# Nanobody design against a DjlA domain protein

The target is the co-chaperone DjlA N-terminal domain-containing protein from Flavobacteriaceae.

Target sequence: MKTKKLNIKFYQNIAKVFYAVAKSDNSINMHEIKALKQVVKDKWLMIDETFDMFGTDTAYQIEVVFDWLYSKNATTEDCFTDFLEYYNNYSYFFTREIKQLIIETSYRIAEAFKGKNKAELLILEKLEHELTRLVS

Starting nanobody, numbered sequentially: EVQLVESGGGLVKPGGSLRLSCAASGFTIRYNAMAWFRQAPGKEREFVSKILAFGLTYYADSVKGRFTISRDNAKNSLYLQMNSLRAEDTAVYYCARLDLGGSGDFDIWGQGTLVTVSS

Backbone model:
Amino acid sequence: MKTKKLNIKFYQNIAKVFYAVAKSDNSINMHEIKALKQVVKDKWLMIDETFDMFGTDTAYQIEVVFDWLYSKNATTEDCFTDFLEYYNNYSYFFTREIKQLIIETSYRIAEAFKGKNKAELLILEKLEHELTRLVS
Amino acid sequence: EVQLVESGGGLVKPGGSLRLSCAASGFTIRYNAMAWFRQAPGKEREFVSKILAFGLTYYADSVKGRFTISRDNAKNSLYLQMNSLRAEDTAVYYCARLDLGGSGDFDIWGQGTLVTVSS
Repeated sequence: MKTKKLNIKFYQNIAKVFYAVAKSDNSINMHEIKALKQVVKDKWLMIDETFDMFGTDTAYQIEVVFDWLYSKNATTEDCFTDFLEYYNNYSYFFTREIKQLIIETSYRIAEAFKGKNKAELLILEKLEHELTRLVS
Repeated sequence: EVQLVESGGGLVKPGGSLRLSCAASGFTIRYNAMAWFRQAPGKEREFVSKILAFGLTYYADSVKGRFTISRDNAKNSLYLQMNSLRAEDTAVYYCARLDLGGSGDFDIWGQGTLVTVSS
């Protein structure tokens, strides 16, 4: 059985789906950003112990790329598409535990600001479908 | 260690109501898609209802408007409220968890609870 070994590119690419969820109604609020940072601190830092050349846990790349996408005003569609391309090409990284955490993180972002809207619900349904569909 | 245990089945008259429960252990239902299926004697197992991780619900046409799926995250339990029961609802009812492993199917099943609708 293949043992997953996560890297910087993995964290950079999952940041795209979290950004897509946050951006789905064309705006990002501070509650969503705070929710993401809390989940990174509580959960993603616990996944493995990989550090960059400055001694920083690579899981913080989630926040780094999220902030960069925000600064570039990236679109939901481009980011979700990029995530799906990575997911389909590197599916061996996406264990049950990783998929569960992606789902949890995405829902915490969507729930961070009261009143999940239709756009957030649609992207979350699509995400769950893609993570659970038969892969051949 | 991962388990689903159904309860609440029994004998009920046509037009009656029954509430099924499914207790989960070894995992949390909060972030998992969960479903109810049923299997009548001599028939294939059929979909009844599902609830996605984020709360959207789906129903088979045969039960829509009569059955309601729900969950209680604090009790780690899934429910099926069945109203206006008919003889054709007689079946063993199973709860199941959608597999995140990419099989496109359900990976954890309970042992089932029997519902009999009879006058």

All structures and mutation effects here come from computational prediction rather than measurement.

## Variant 1: p.Ala33Arg + p.Leu52Arg + p.Asp107Tyr

Problem: Do these mutations compromise predicted binding relative to the starting nanobody?

Solution: Yes, they do. Originally, binder Leu52 rests against target Glu128, binder Ala33 grazes it, and binder Asp107 forms a salt bridge with target Arg96. The variant has no reliable pose. Losing the bridge may contribute, but no mutation is tested alone.

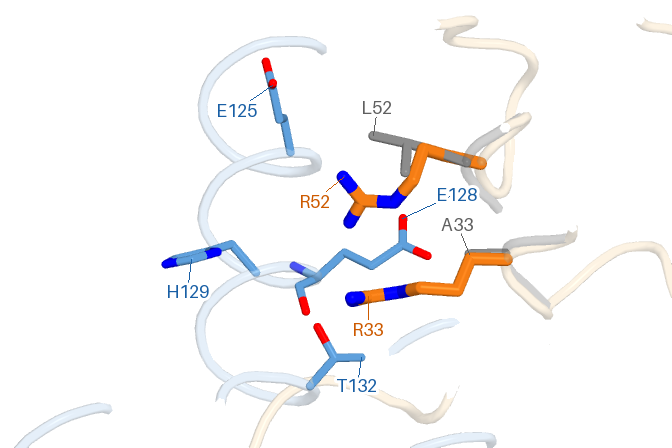
p.Leu52Arg + p.Ala33Arg overlaid on the earlier pose, with old side chains gray, new ones orange, and target Glu125, Glu128, His129 and Thr132 blue. Only one of the repeated predictions is pictured each time, with dashes for its possible hydrogen bonds; the discussion ignores those that don't recur across predictions.

## Variant 2: p.Asn32Tyr

Problem: Is it true that p.Asn32Tyr would leave binding unaffected?

Solution: No, predicted binding drops. In the parent sequence, the best design so far, CDR1 Asn32 hydrogen-bonds to target Gln100. The variant's placement is uncertain, so contacts cannot explain the drop.

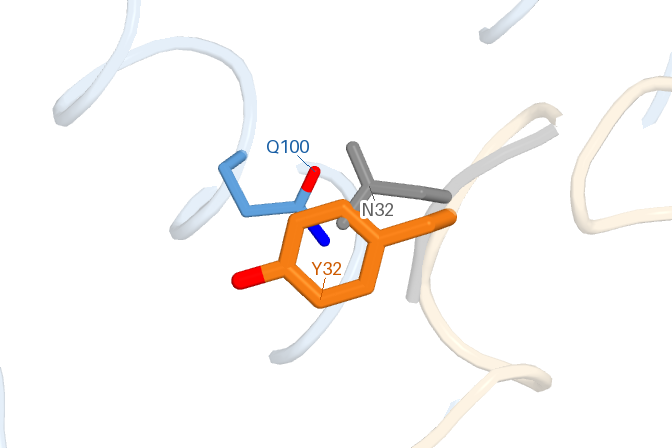
p.Asn32Tyr beside target Gln100.

## Variant 3: p.Tyr31Phe + p.Leu52Tyr + p.Ala53Ser

Problem: In short, what is the expected effect of these mutations?

Solution: They are expected to diminish binding. Binder Tyr31 normally lies against target Glu104 and Tyr107, its backbone bonding to Gln100, while binder Leu52 and Ala53 meet target Glu128. No dependable pose emerges, and the responsible mutation is unknown.

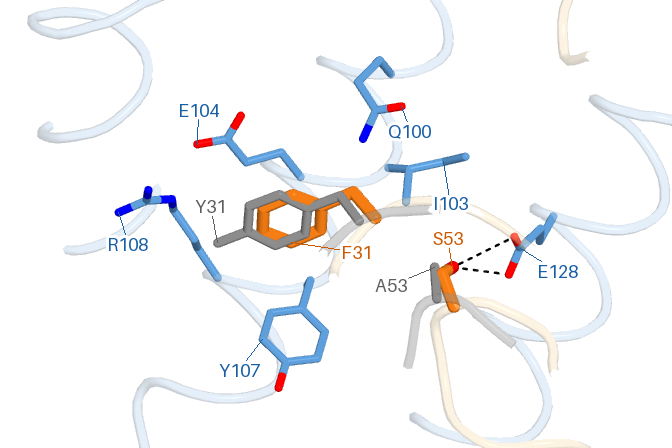
p.Tyr31Phe + p.Ala53Ser near target Gln100, Glu104, Tyr107 and Glu128.

## Variant 4: p.Gly101Asp

Problem: Does p.Gly101Asp compromise binding relative to the parent sequence?

Solution: Yes, predicted binding weakens. CDR3 Gly101 only brushes target Lys99. Aspartate could complement that lysine, yet the variant cannot be placed confidently, perhaps because the loop needs glycine's flexibility.

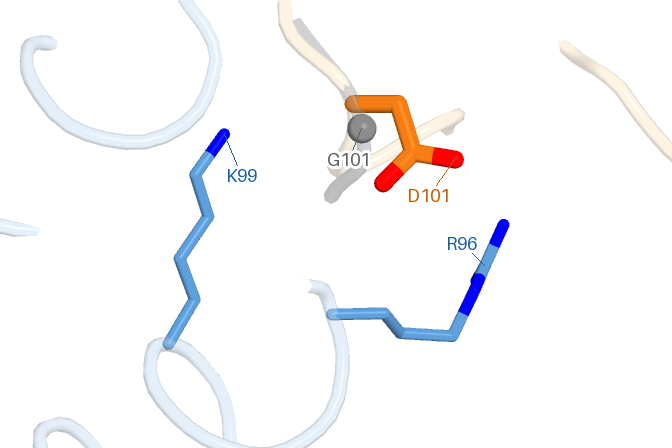
p.Gly101Asp near target Arg96 and Lys99.

## Variant 5: p.Leu52Glu + p.Leu56Lys + p.Phe106Tyr

Problem: Would these mutations leave binding unaffected?

Solution: No, predicted binding rises, and this becomes the parent sequence. In CDR2, Glu52 keeps leucine's contact with target Glu128 despite their like charges, and adds packing and a hydrogen bond to target His129. Binder Lys56, like leucine before it, lies against target Glu125, now with a complementary charge. Binder residue 106 makes no steady contact either way.

Elsewhere, binder Tyr58 switches its hydrogen bond from target Glu125 to His129, binder Arg30 meets target Tyr107, and binder Asn32 loses its bond to target Gln100. A more polar CDR2 may suit this patch, though individual contributions remain unresolved.

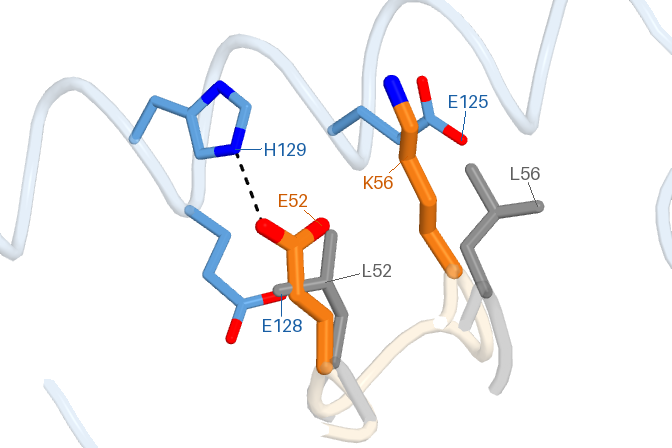
p.Leu52Glu + p.Leu56Lys beside target Glu125, Glu128 and His129.

## Variant 6: p.Tyr31His + p.Phe54Tyr + p.Gly101Lys

Problem: Briefly, how are these mutations expected to affect binding?

Solution: They are expected to diminish it greatly. In the parent sequence, binder Phe54 nestles among target Ile103, Tyr107, Leu124 and Glu128, binder Tyr31 also meets Tyr107, and binder Gly101 skims target Lys99. The variant's pose is unreliable. Added polarity at the aromatic contacts or a stiffer CDR3 could be responsible.

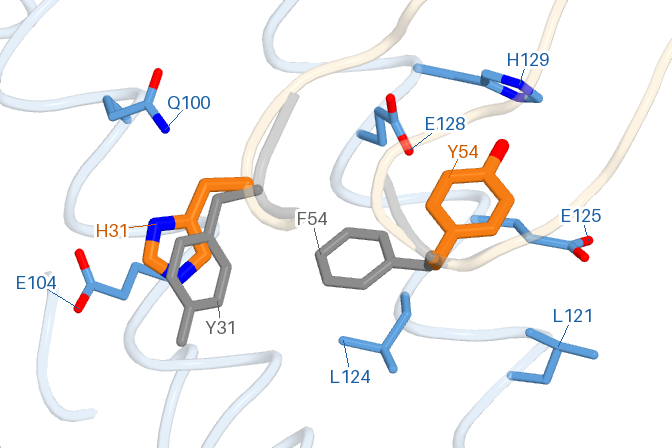
p.Phe54Tyr + p.Tyr31His overlaid on the earlier pose near target Gln100, Glu104, Leu124 and Glu128.

## Variant 7: p.Gly102Leu

Problem: Does p.Gly102Leu compromise predicted binding?

Solution: Yes, severely. CDR3 Gly102 lightly touches target Lys99, Arg133 and Leu134. Leucine yields no convincing pose, suggesting that this spot needs a tiny or flexible residue.

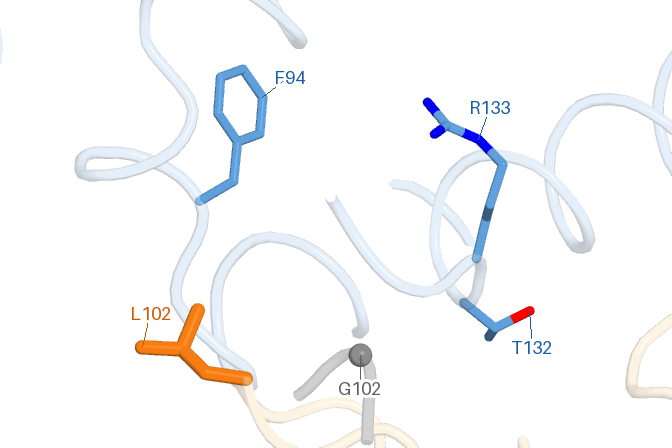
p.Gly102Leu overlaid on the earlier pose near target Phe94, Thr132 and Arg133.

## Variant 8: p.Glu52Tyr

Problem: Is it true that p.Glu52Tyr would leave binding unaffected?

Solution: Yes, predicted binding is essentially unaffected, and the parent sequence keeps Glu52. Tyrosine still contacts target Glu128, but binder residues 52 and 58 lose their hydrogen bonds to target His129. Relief of charge repulsion may offset that loss.

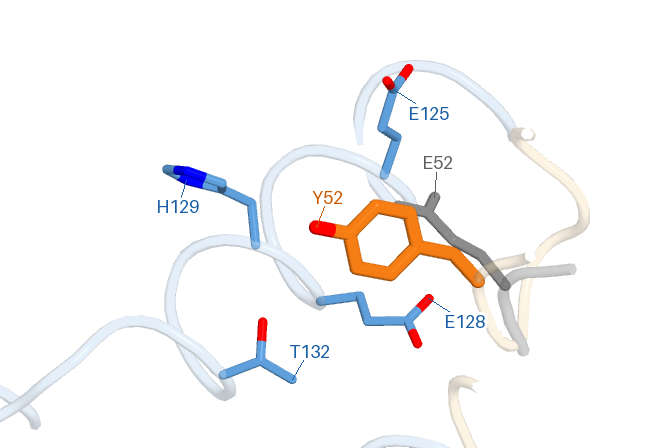
p.Glu52Tyr beside target Glu128 and His129.

## Variant 9: p.Phe54Trp

Problem: What is the expected effect of p.Phe54Trp?

Solution: It is expected to diminish binding sharply. Binder Phe54 fits between target Ile103, Tyr107, Leu124 and Glu128, whereas tryptophan leaves the pose uncertain. Its larger ring system may not fit this mostly hydrophobic site.

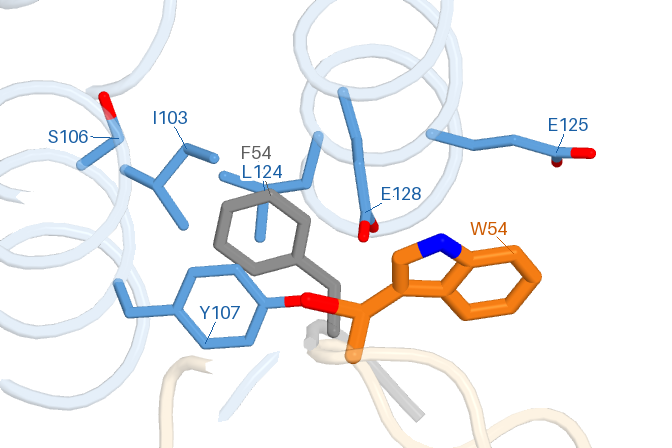
p.Phe54Trp among target Ile103, Tyr107, Leu124 and Glu128.

## Variant 10: p.Arg97Asp

Problem: Does p.Arg97Asp compromise binding relative to the parent sequence?

Solution: Yes, predicted binding falls steeply. CDR3 Arg97 sits near target Arg96, so reversing its charge might seem helpful, but no trustworthy pose results. The contacts do not explain this; the binder's arginine may support its own loop.

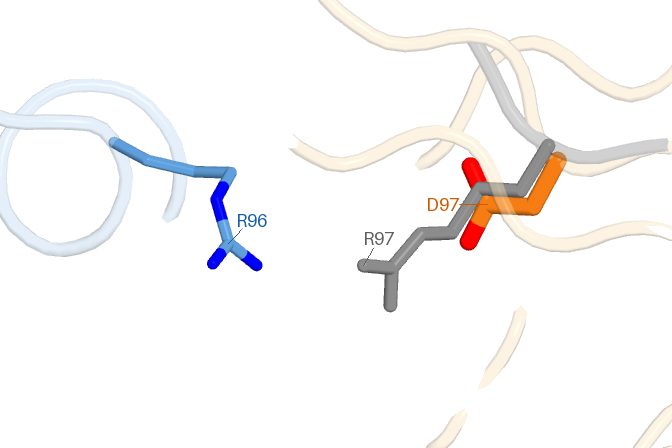
p.Arg97Asp overlaid on the earlier pose near target Arg96.

## Variant 11: p.Asn32Tyr

Problem: Would p.Asn32Tyr leave binding unaffected in the current parent sequence?

Solution: No, predicted binding rises greatly, and the mutation is kept. Binder Asn32 by now only grazes target Gln100, whereas tyrosine presses against it and forms a hydrogen bond. Binder Asp99 also gains a salt bridge with target Arg96.

The same mutation hurts in variant 2, where asparagine still has a hydrogen bond to lose. The mutations from variant 5 may shift the interface enough to accommodate the ring.

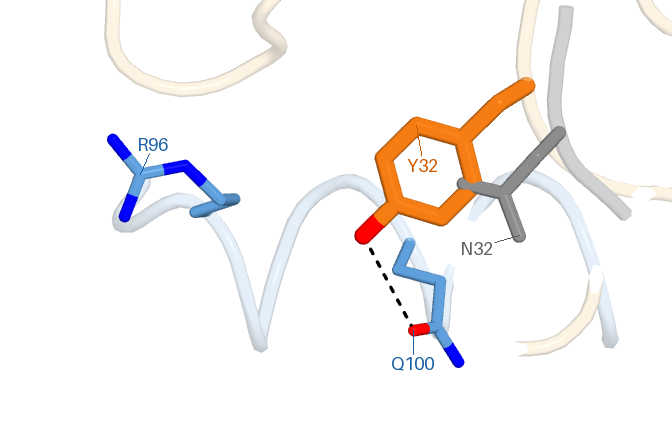
p.Asn32Tyr near target Arg96 and Gln100.

## Variant 12: p.Tyr31His + p.Ala33His + p.Ala53His

Problem: What should these mutations do to binding?

Solution: They are expected to diminish it greatly. Binder Tyr31 covers target Gln100, Ile103, Glu104 and Tyr107. Binder Ala53 bonds through its backbone to target Glu128, which binder Ala33 just reaches. The variant has no credible placement, possibly through lost packing or crowding near Glu128.

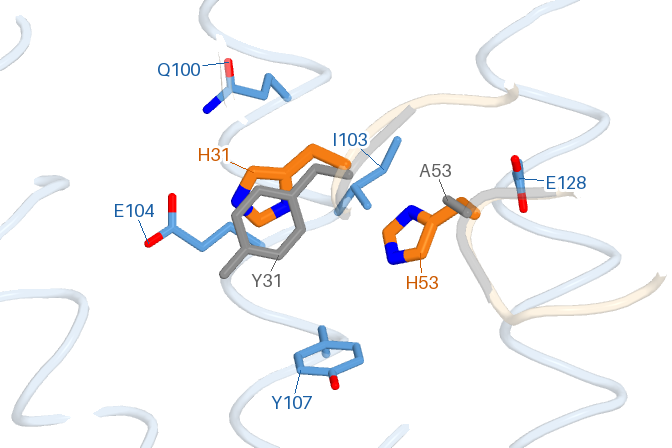
p.Tyr31His + p.Ala53His overlaid on the earlier pose near target Gln100, Tyr107 and Glu128.

## Variant 13: p.Tyr31Arg

Problem: Does p.Tyr31Arg compromise predicted binding?

Solution: Yes, heavily. Arginine could pair with target Glu104, but no reliable complex emerges. Its flexible chain probably cannot replace the binder's flat ring across target Gln100, Ile103, Glu104 and Tyr107.

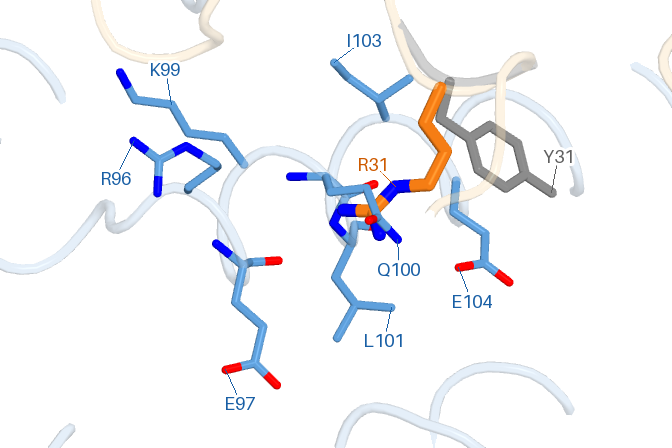
p.Tyr31Arg overlaid on the earlier pose near target Gln100, Ile103 and Glu104.

## Variant 14: p.Thr28Asp

Problem: Is it true that p.Thr28Asp would leave binding unaffected?

Solution: No, predicted binding rises, and Asp28 joins the parent sequence. Neither residue at this CDR1 position steadily touches the target. Binder framework Asn73 gains a hydrogen bond to target Tyr107, while binder Leu100 loses contact with target Ile103. The benefit is presumably indirect.

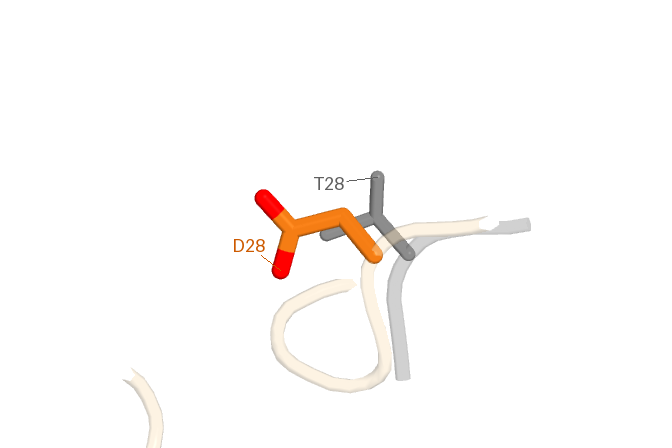
p.Thr28Asp, with no target residue close enough to draw.

## Variant 15: p.Tyr31Ile

Problem: What effect is expected from p.Tyr31Ile?

Solution: Binding is expected to diminish greatly. Isoleucine is hydrophobic, yet the pose becomes uncertain. Its short, branched side chain probably cannot span the target helix from Gln100 to Tyr107 as binder Tyr31 does.

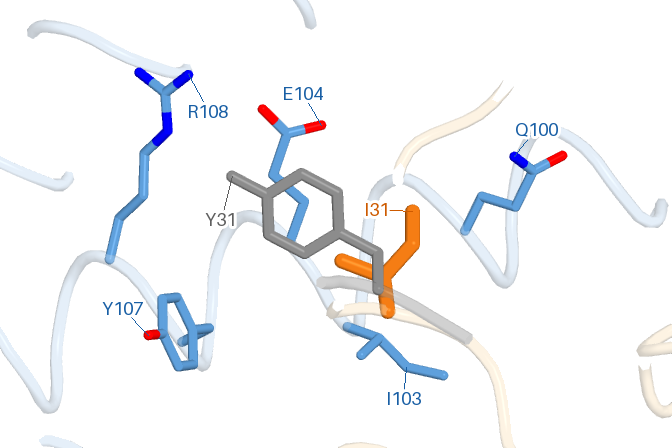
p.Tyr31Ile beside target Gln100, Ile103, Glu104 and Tyr107.

## Variant 16: p.Asp99Gln

Problem: Does p.Asp99Gln compromise binding relative to the parent sequence?

Solution: Yes, predicted binding is far weaker. CDR3 Asp99 forms a salt bridge with target Arg96 that neutral glutamine cannot reproduce. The variant lacks a dependable pose, suggesting that the charge matters.

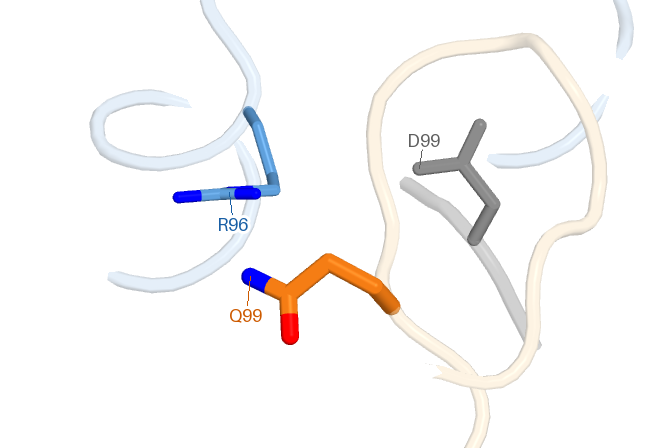
p.Asp99Gln beside target Arg96.

## What this target wants

The best design is variant 14, carrying p.Thr28Asp + p.Asn32Tyr + p.Leu52Glu + p.Leu56Lys + p.Phe106Tyr. Its interface is confidently modelled, and its predicted binding far exceeds the starting nanobody's.

Final sequence: EVQLVESGGGLVKPGGSLRLSCAASGFDIRYYAMAWFRQAPGKEREFVSKIEAFGKTYYADSVKGRFTISRDNAKNSLYLQMNSLRAEDTAVYYCARLDLGGSGDYDIWGQGTLVTVSS

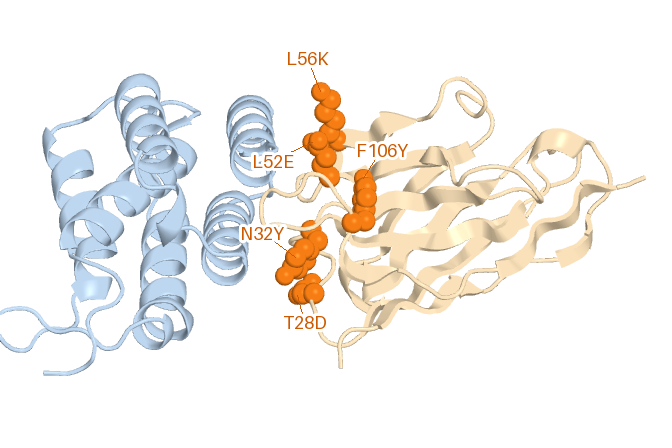
The final complex, with the target pale blue, the binder pale orange and side chains that differ from the start as orange spheres.

The predictions favor aromatic binder residues along the target helix from Gln100 to Tyr107: tyrosine at 31, phenylalanine at 54 and, once variant 5's mutations are present, tyrosine at 32. They also favor aspartate at binder position 99, facing target Arg96, and at 28, outside direct contact.

Against target Glu125, Glu128 and His129, the favored binder presents Glu52, Lys56, Tyr58 and the backbone of Ala53, with tyrosine serving about equally at 52. In CDR3, Leu98 rests on target Thr132, and Leu100 on target Arg96, Lys99 and Gln100.

The predictions argue against replacing binder Tyr31, enlarging Phe54, reversing the charge of Arg97, neutralizing Asp99 or adding side chains at Gly101 and Gly102.